# Fitting a minibinder to a carboxymuconolactone decarboxylase family protein

How can one small protein cover greasy side chains while also satisfying the charges and exposed backbone beside them? That is the problem posed by this site on a carboxymuconolactone decarboxylase family protein from Gammaproteobacteria. A 76-residue minibinder meets it with its fourth helix and the flanking loops. All structures and binding outcomes here are computed predictions, and none has been measured.

Target sequence: MSNYACVNYEHASDELRAIYDEVRDTMGDRELPNWLTYMGEMPHMVRSTWSLLKSILVEGHLSPLLQDLIMYTVAYHRTVPYCMALHASNLIRMTESLSFQDLEDIALGDSRGFIPPRYETATRIAATLAKSDCALSEKDFTALMNAGFDRTQALEITMLVSVSLFFNTYTFAANLPVDPEIQRLVKKSQGHRITHKS

Starting binder: MSDDEELRSFRSAEELLEFFRELKEEGKMTEEQARRILARFKEEYPDALKKLSIGDYFVYSEIDEVARGGGVYLSR

A model of the two together, with the target as the first chain:
């Protein structure tokens, strides 16, 4: 149980509502997620965090599919229930052709060739970074270049892993509850897998 | 035939993605072309995207990356 409470839209200040509106407008018809509303007592933190996310997820050069595969992979190796559930739900909503088993296989490096080598390389490197506090090795950087990423995209992958770890720490330390609709979708599709891994 | 007329003649989302794959392999797809075609795909085939085979979905995603100005180089 979290020691914190969300600030719902109806109770939010005008400043916070404006930020909530921007997030929903930018992300489409998504509900306001718990990672956002549980920061709601600090509107300045919400603004700064959203600005960072928008820079990486919306203004970045990586596809939404690759972004969520990377973020799921990081959360998987860090064993963070909130982030695992959130990114798995995003991927399942994107396509009916990825199962929870596929996501686990990708995170473990066992895709068996059903994902492009470019995506396999990126998720493998994300897994490595999630498990260590080391700089990206020269071999891993070269692997990204050989997979067709340019230097800017390689930095973008690093920044995406970094923000993933930021949210892993936040959502885990704050014991954020998985959003009810996300939890229902994950349980319907995969049962209690994420619960067993936490 | 114009690009718009070519796109309107496709009979399915899968045929449109195969056209994209061919343009990509030939090094002919620009960021602007990718943006225009993806916008039309979303408008004309909104229900098809979720049901694409995983292979076709990855084709869509790589083209989406080109539309964002990403690092998959078509003409290297």
């Amino acid at each position: 149980m979290s020691n914190y409470a969300c600030v719902n839209y109806e109770h939010a200040s005008d400043e916070l509502r404006a930020i909530y509106d921007e997030v929903r407008d930018t992300m489409g018809d998504r509900e306001l997620p718990n990672w956002l509303t549980y920061m709601g007592e600090m509107p300045h933190m919400v603004r700064s965090t959203w600005s960072l996310l928008k820079s990486i997820l919306v203004e970045g050069h990586l596809s939404p599919l690759l972004q969520d595969l990377i973020m799921y992979t990081v959360a998987y190796h860090r064993t963070v229930p909130y982030c695992m559930a959130l990114h798995a739900s995003n991927l399942i909503r994107m396509t009916e052709s990825l199962s929870f088993q596929d996501l686990e296989d990708i995170a473990l490096g066992d895709s068996r060739g059903f994902i492009p080598p470019r995506y396999e390389t990126a998720t493998r490197i994300a897994a490595t970074l999630a498990k260590s506090d080391c700089a990206l090795s020269e071999k891993d950087f070269t692997a990204l270049m050989n997979a067709g990423f340019d230097r800017t995209q390689a930095l973008e992958i690093t920044m995406l892993v970094s923000v993933s770890l930021f949210f892993n720490t936040y959502t885990f330390a704050a014991n954020l509850p998985v959003d009810p609709e996300i939890q229902r979708l994950v349980k319907k599709s995969q049962g209690h897998r994420i619960t067993h891994k936490s | 035939m114009s690009d718009d007329e070519e796109l309107r003649s496709f009979r399915s989302a899968e045929e449109l993605l195969e056209f994209f794959r061919e343009l990509k392999e030939e090094g002919k797809m620009t960021e602007e072309q990718a943006r225009r075609i993806l916008a039309r795909f979303k408008e004309e085939y909104p229900d098809a995207l979720k049901k694409l085979s995983i292979g076709d979905y990855f084709v869509y995603s790589e083209i989406d990356e080109v539309a964002r100005g990403g690092g998959v180089y078509l003409s290297r």

Every change is made to the binder. Each variant is built from and compared with the reference, the best design so far.

## Helix 4 and its approach loop

Binder F58 nestles against target L65, I115, P116 and Y119. If we make F58Y, do we lose affinity?

Yes, predicted affinity falls, and the variant cannot be placed reliably on the target. The added hydroxyl may be hard to accommodate in this largely nonpolar patch.

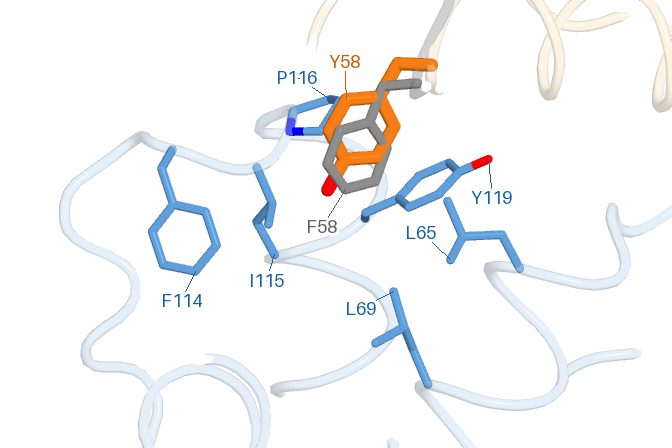
F58Y beside target L65, I115, P116 and Y119, with the old side chain gray, the new one orange and target residues blue. In every panel, a dashed line is a polar contact in that particular model; the text counts only contacts that most of the models share.

Binder I54 rests on target S97 and L98. What verdict would you give I54L?

Neutral; predicted binding is about flat, and the reference stays. Leucine also reaches target F114 and H196, but exchanging similar hydrophobic shapes apparently gains little.

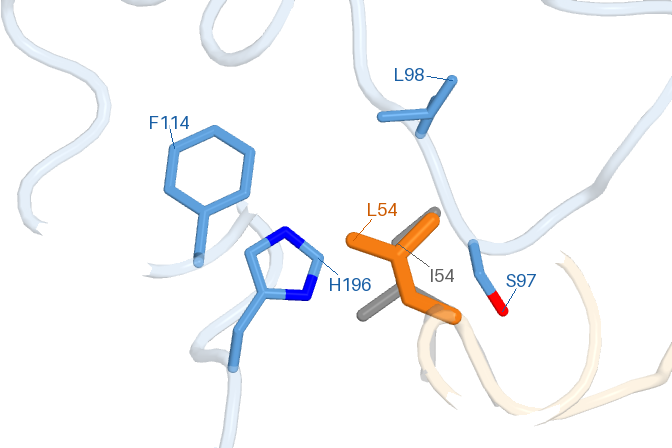
I54L with target S97, L98, F114 and H196.

Binder E62 only grazes target Y119. Is E62Y an upgrade over the reference?

No, it's a predicted downgrade. Tyrosine also just grazes Y119, though binder R68 gains a backbone hydrogen bond to target H61. These contacts do not explain the loss.

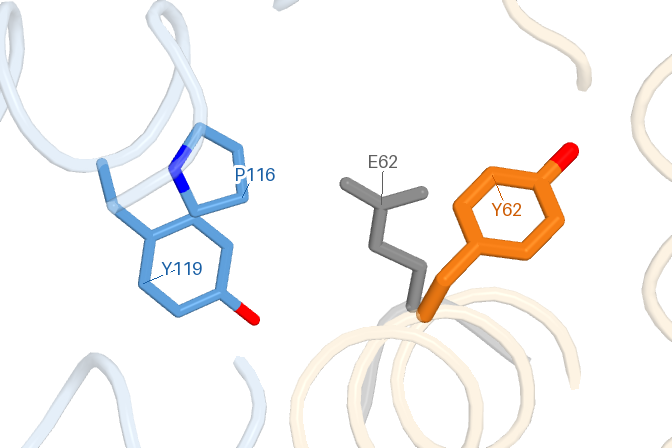
E62Y near target P116 and Y119.

Binder L49 and K51 brush target M94 and E96 respectively, while binder R68 hydrogen-bonds to the backbone of target L57 and L62 and leans on P64. Do L49E, K51S and R68S together cost affinity?

Yes, computed affinity falls sharply, with no dependable bound arrangement. Losing arginine's reach is a plausible cause, but the changes are not separated.

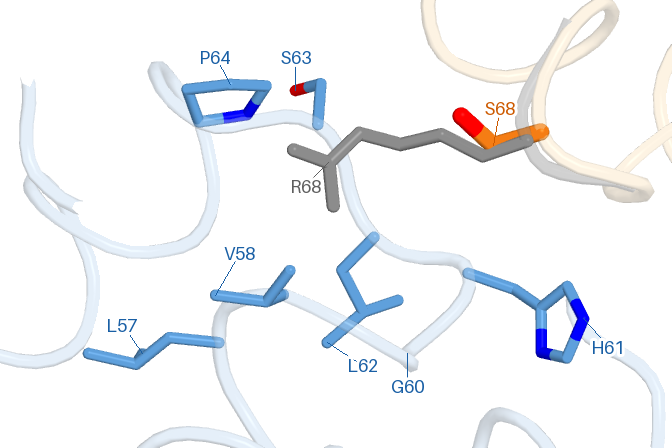
R68S with target L57, L62 and P64.

Binder S53 and D64 lightly touch target S97 and P64 respectively, and binder F58 occupies the nonpolar patch. How would you judge S53T, F58Y and D64S together?

Very unfavorable; predicted binding drops steeply, and the binder's placement is uncertain. F58Y already hurts alone, and the other changes may add to the damage.

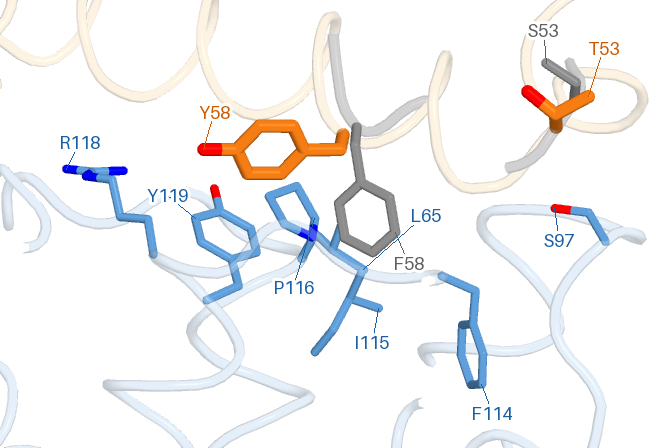
F58Y and S53T with target L65, S97, P116 and Y119.

Binder D64 scarcely reaches target P64. Is D64E an upgrade?

Yes, a large predicted upgrade, and it becomes the reference. Glutamate now sits against the proline. Its extra methylene probably supplies the reach for packing while keeping the negative charge.

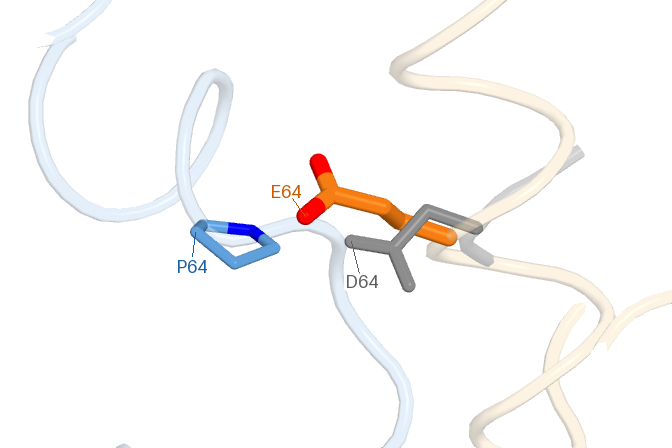
D64E beside target P64.

## The scaffold and both ends of the binding helix

Binder E26, in helix 2, and Y45, in a loop, make no lasting target contact, while I54 now touches target S97, L98 and H196. If we make E26A, Y45F and I54L, do we lose affinity?

No, we gain predicted affinity, and all three changes enter the reference. L54 adds target F114, binder Y73 meets target A147 and G148, and a backbone hydrogen bond to target Q153 passes from binder G71 to G70. Since I54L alone is neutral in the starting design, the distant changes may help indirectly, though neither is isolated.

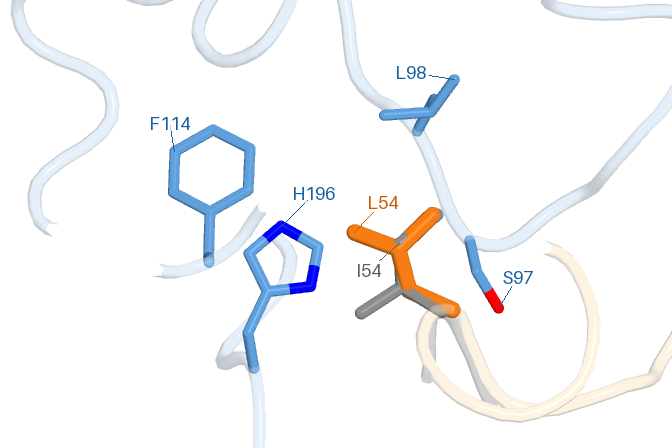
I54L among target S97, L98, F114 and H196.

Binder E65 forms a salt bridge with target R118 and a hydrogen bond with target Q153. What is your verdict on E65K?

Strongly unfavorable; modelled binding plunges, and no trustworthy complex emerges. Lysine presumably turns attraction to R118 into repulsion.

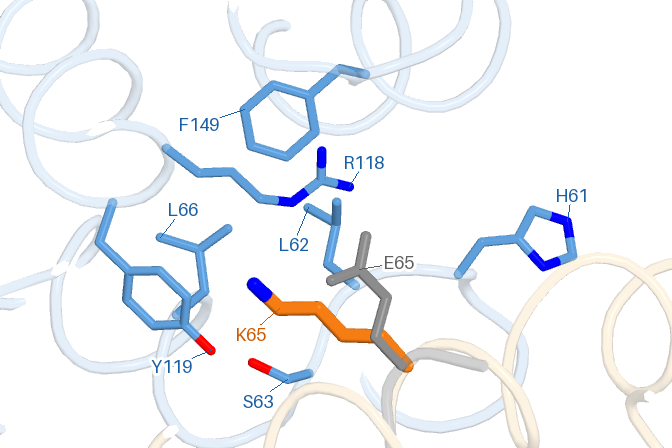
E65K laid onto the earlier design's pose, near target L62, S63 and R118.

Binder G69, in the loop after helix 4, skims target H61. Does G69L improve on the reference?

No, it's a predicted step down. Leucine only brushes target H61 and Q153. Binder E65 and G70 lose their hydrogen bonds to Q153, and binder Y73 leaves target A147. Glycine may allow a turn that leucine distorts.

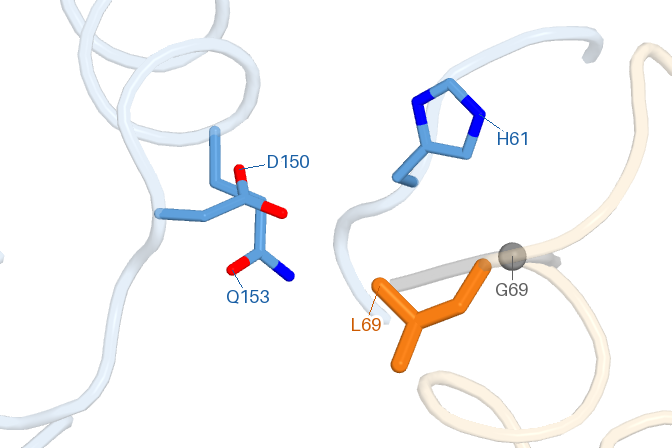
G69L with target H61, D150 and Q153.

## The nonpolar face and its neighbors

Binder L54 touches target S97, L98, F114 and H196, binder Y57 lies against target L65, M94 and T95, and binder E65 pairs with target R118. If we make L54G, Y57F and E65K, does affinity suffer?

Yes, predicted affinity falls greatly, leaving the binding geometry unresolved. E65K alone does comparable harm, so we learn little about removing the leucine side chain or the tyrosine hydroxyl.

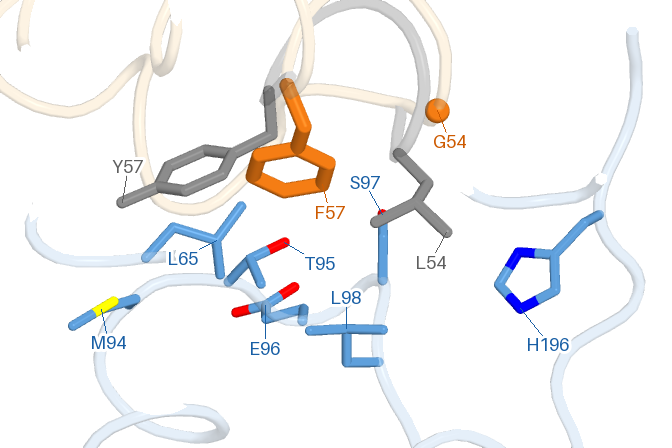
Y57F and L54G laid onto the earlier design's pose, with target L65, M94, T95 and L98.

Binder L49 grazes target M94, while binder F58 covers the nonpolar patch and binder R68 holds the target backbone. What verdict would you give L49F, F58I and R68L?

Very unfavorable; computed binding goes far down, without a credible docked structure. Isoleucine lacks the broad ring and leucine's side chain cannot donate hydrogen bonds, so either or both could be responsible.

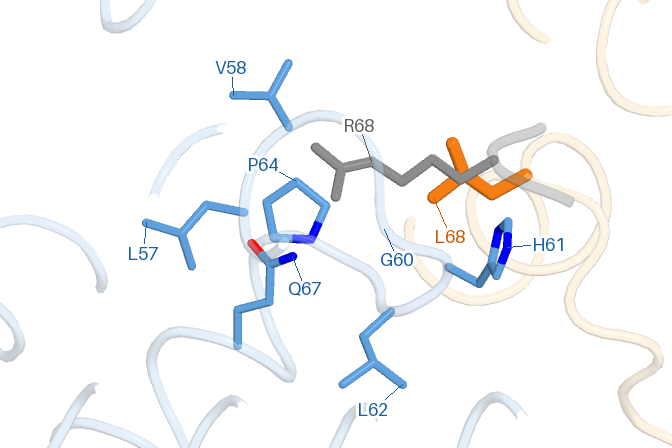
R68L near target L57, L62 and P64.

The ring of binder F58 contacts target L65, I115, P116 and Y119. Is F58S an upgrade?

No, it's a large predicted downgrade. Serine keeps only P116, and binder L54 loses target S97 and H196, although binder E65 gains a hydrogen bond to target Y119. Together with F58Y, this suggests that the patch prefers a bulky, wholly nonpolar side chain.

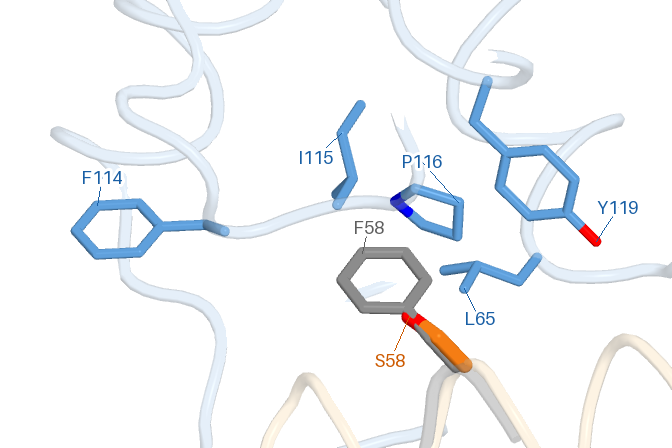
F58S with target L65, I115, P116 and Y119.

Binder L54 lies against target S97, L98, F114 and H196. If we revert it with L54I, do we lose affinity?

No, predicted affinity is roughly kept, and the reference retains leucine. Contact with F114 disappears, as do those of binder Y73 with target A147 and G148, so these seem dispensable. The earlier three-change gain therefore probably owes more to E26A, Y45F or both, for reasons the contacts do not reveal.

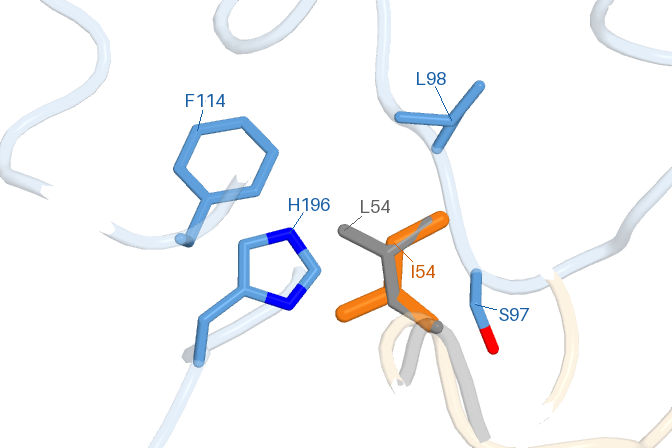
L54I beside target S97, L98, F114 and H196.

## The polar contacts

Binder K50 leans on target E96, their backbones hydrogen-bonded. The backbone of binder L52 bonds to target S97, and binder E65 engages target R118 and Q153. How would you rate K50A, L52Y and E65A?

Strongly unfavorable; expected binding is much weaker. Y52 keeps its backbone bond, but A50 hardly meets E96 and A65 loses both polar partners. Binder S61 gains hydrogen bonds to target S63 and Y119, while binder Y73 leaves target A147 and G148. The missing salt bridge probably contributes, though its share is unknown.

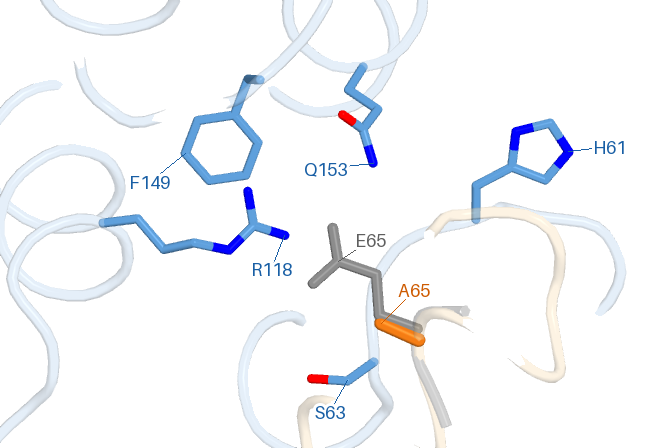
E65A with target H61, S63, R118 and Q153.

Binder S61 and E64 rest on target L65 and P64 respectively, while binder E65 bonds to target R118 and Q153. Do S61Q, E64Y and E65D make an upgrade?

No, they make a large predicted downgrade. Q61 hydrogen-bonds to target S63 and the L65 backbone, Y64 covers target S63 and P64, and D65 keeps the salt bridge. However, the binder shifts, losing both bonds to Q153 and the contacts of its R68 and Y73 with target P64 and A147. Two larger side chains and a shorter acid may seat the helix less well.

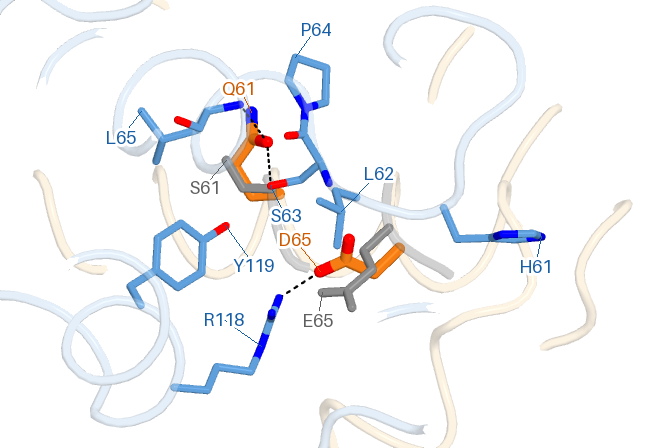
E65D and S61Q with target S63, L65 and R118.

Binder R68 lies along target P64 and bonds to the backbone of target L57 and L62. If we make R68Q, do we lose affinity?

Yes, predicted affinity falls steeply. Those contacts give way to a backbone hydrogen bond with target H61, and binder E65 and G70 release target Q153. Glutamine, shorter and uncharged, probably cannot engage the target's carbonyls as arginine does.

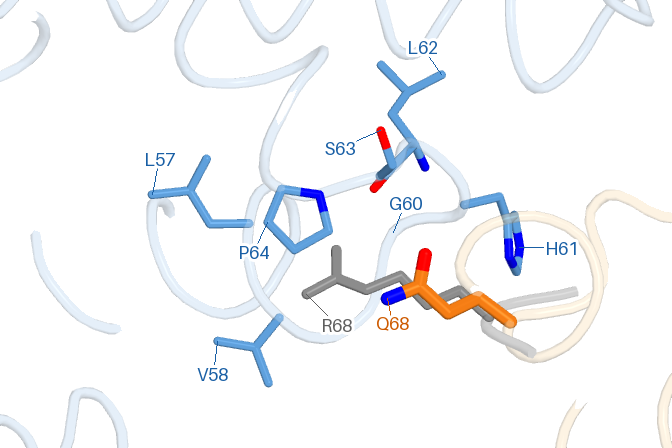
R68Q with target L57, H61, L62 and P64.

## The whole interface

The best design carries E26A, Y45F, I54L and D64E. It is predicted to bind far better than the start, with a confidently modelled interface.

Its sequence: MSDDEELRSFRSAEELLEFFRELKEAGKMTEEQARRILARFKEEFPDALKKLSLGDYFVYSEIEEVARGGGVYLSR

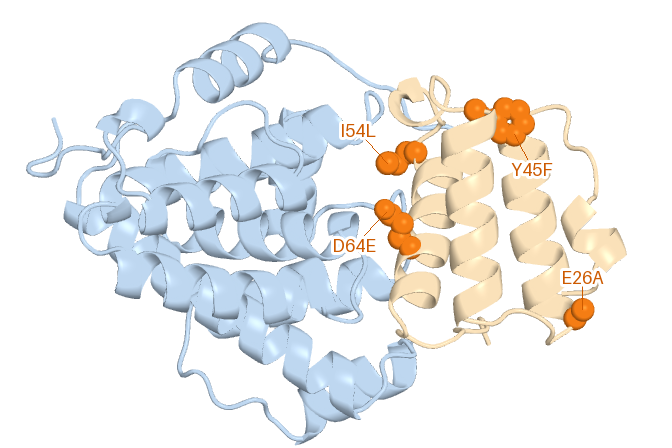
The final complex, with the target pale blue, the binder pale orange and side chains that differ from the start as orange spheres.

What does this target want from a binder?

The predictions favor a helix presenting phenylalanine at 58 to the nonpolar patch, glutamate at 65 to target R118 and Q153, and arginine at 68 to the backbone of target L57 and L62. Glutamate at 64, long enough to lie against target P64, gives the clearest predicted gain. Binder position 54 accepts leucine or isoleucine, and binder A26 and F45 are worth keeping together. Binder Y57 also lines the interface, but is never tested alone.

The predictions disfavor tyrosine or serine at binder position 58, tyrosine at 62, a positive charge at 65, a shorter neutral side chain at 68, and leucine in place of glycine at 69.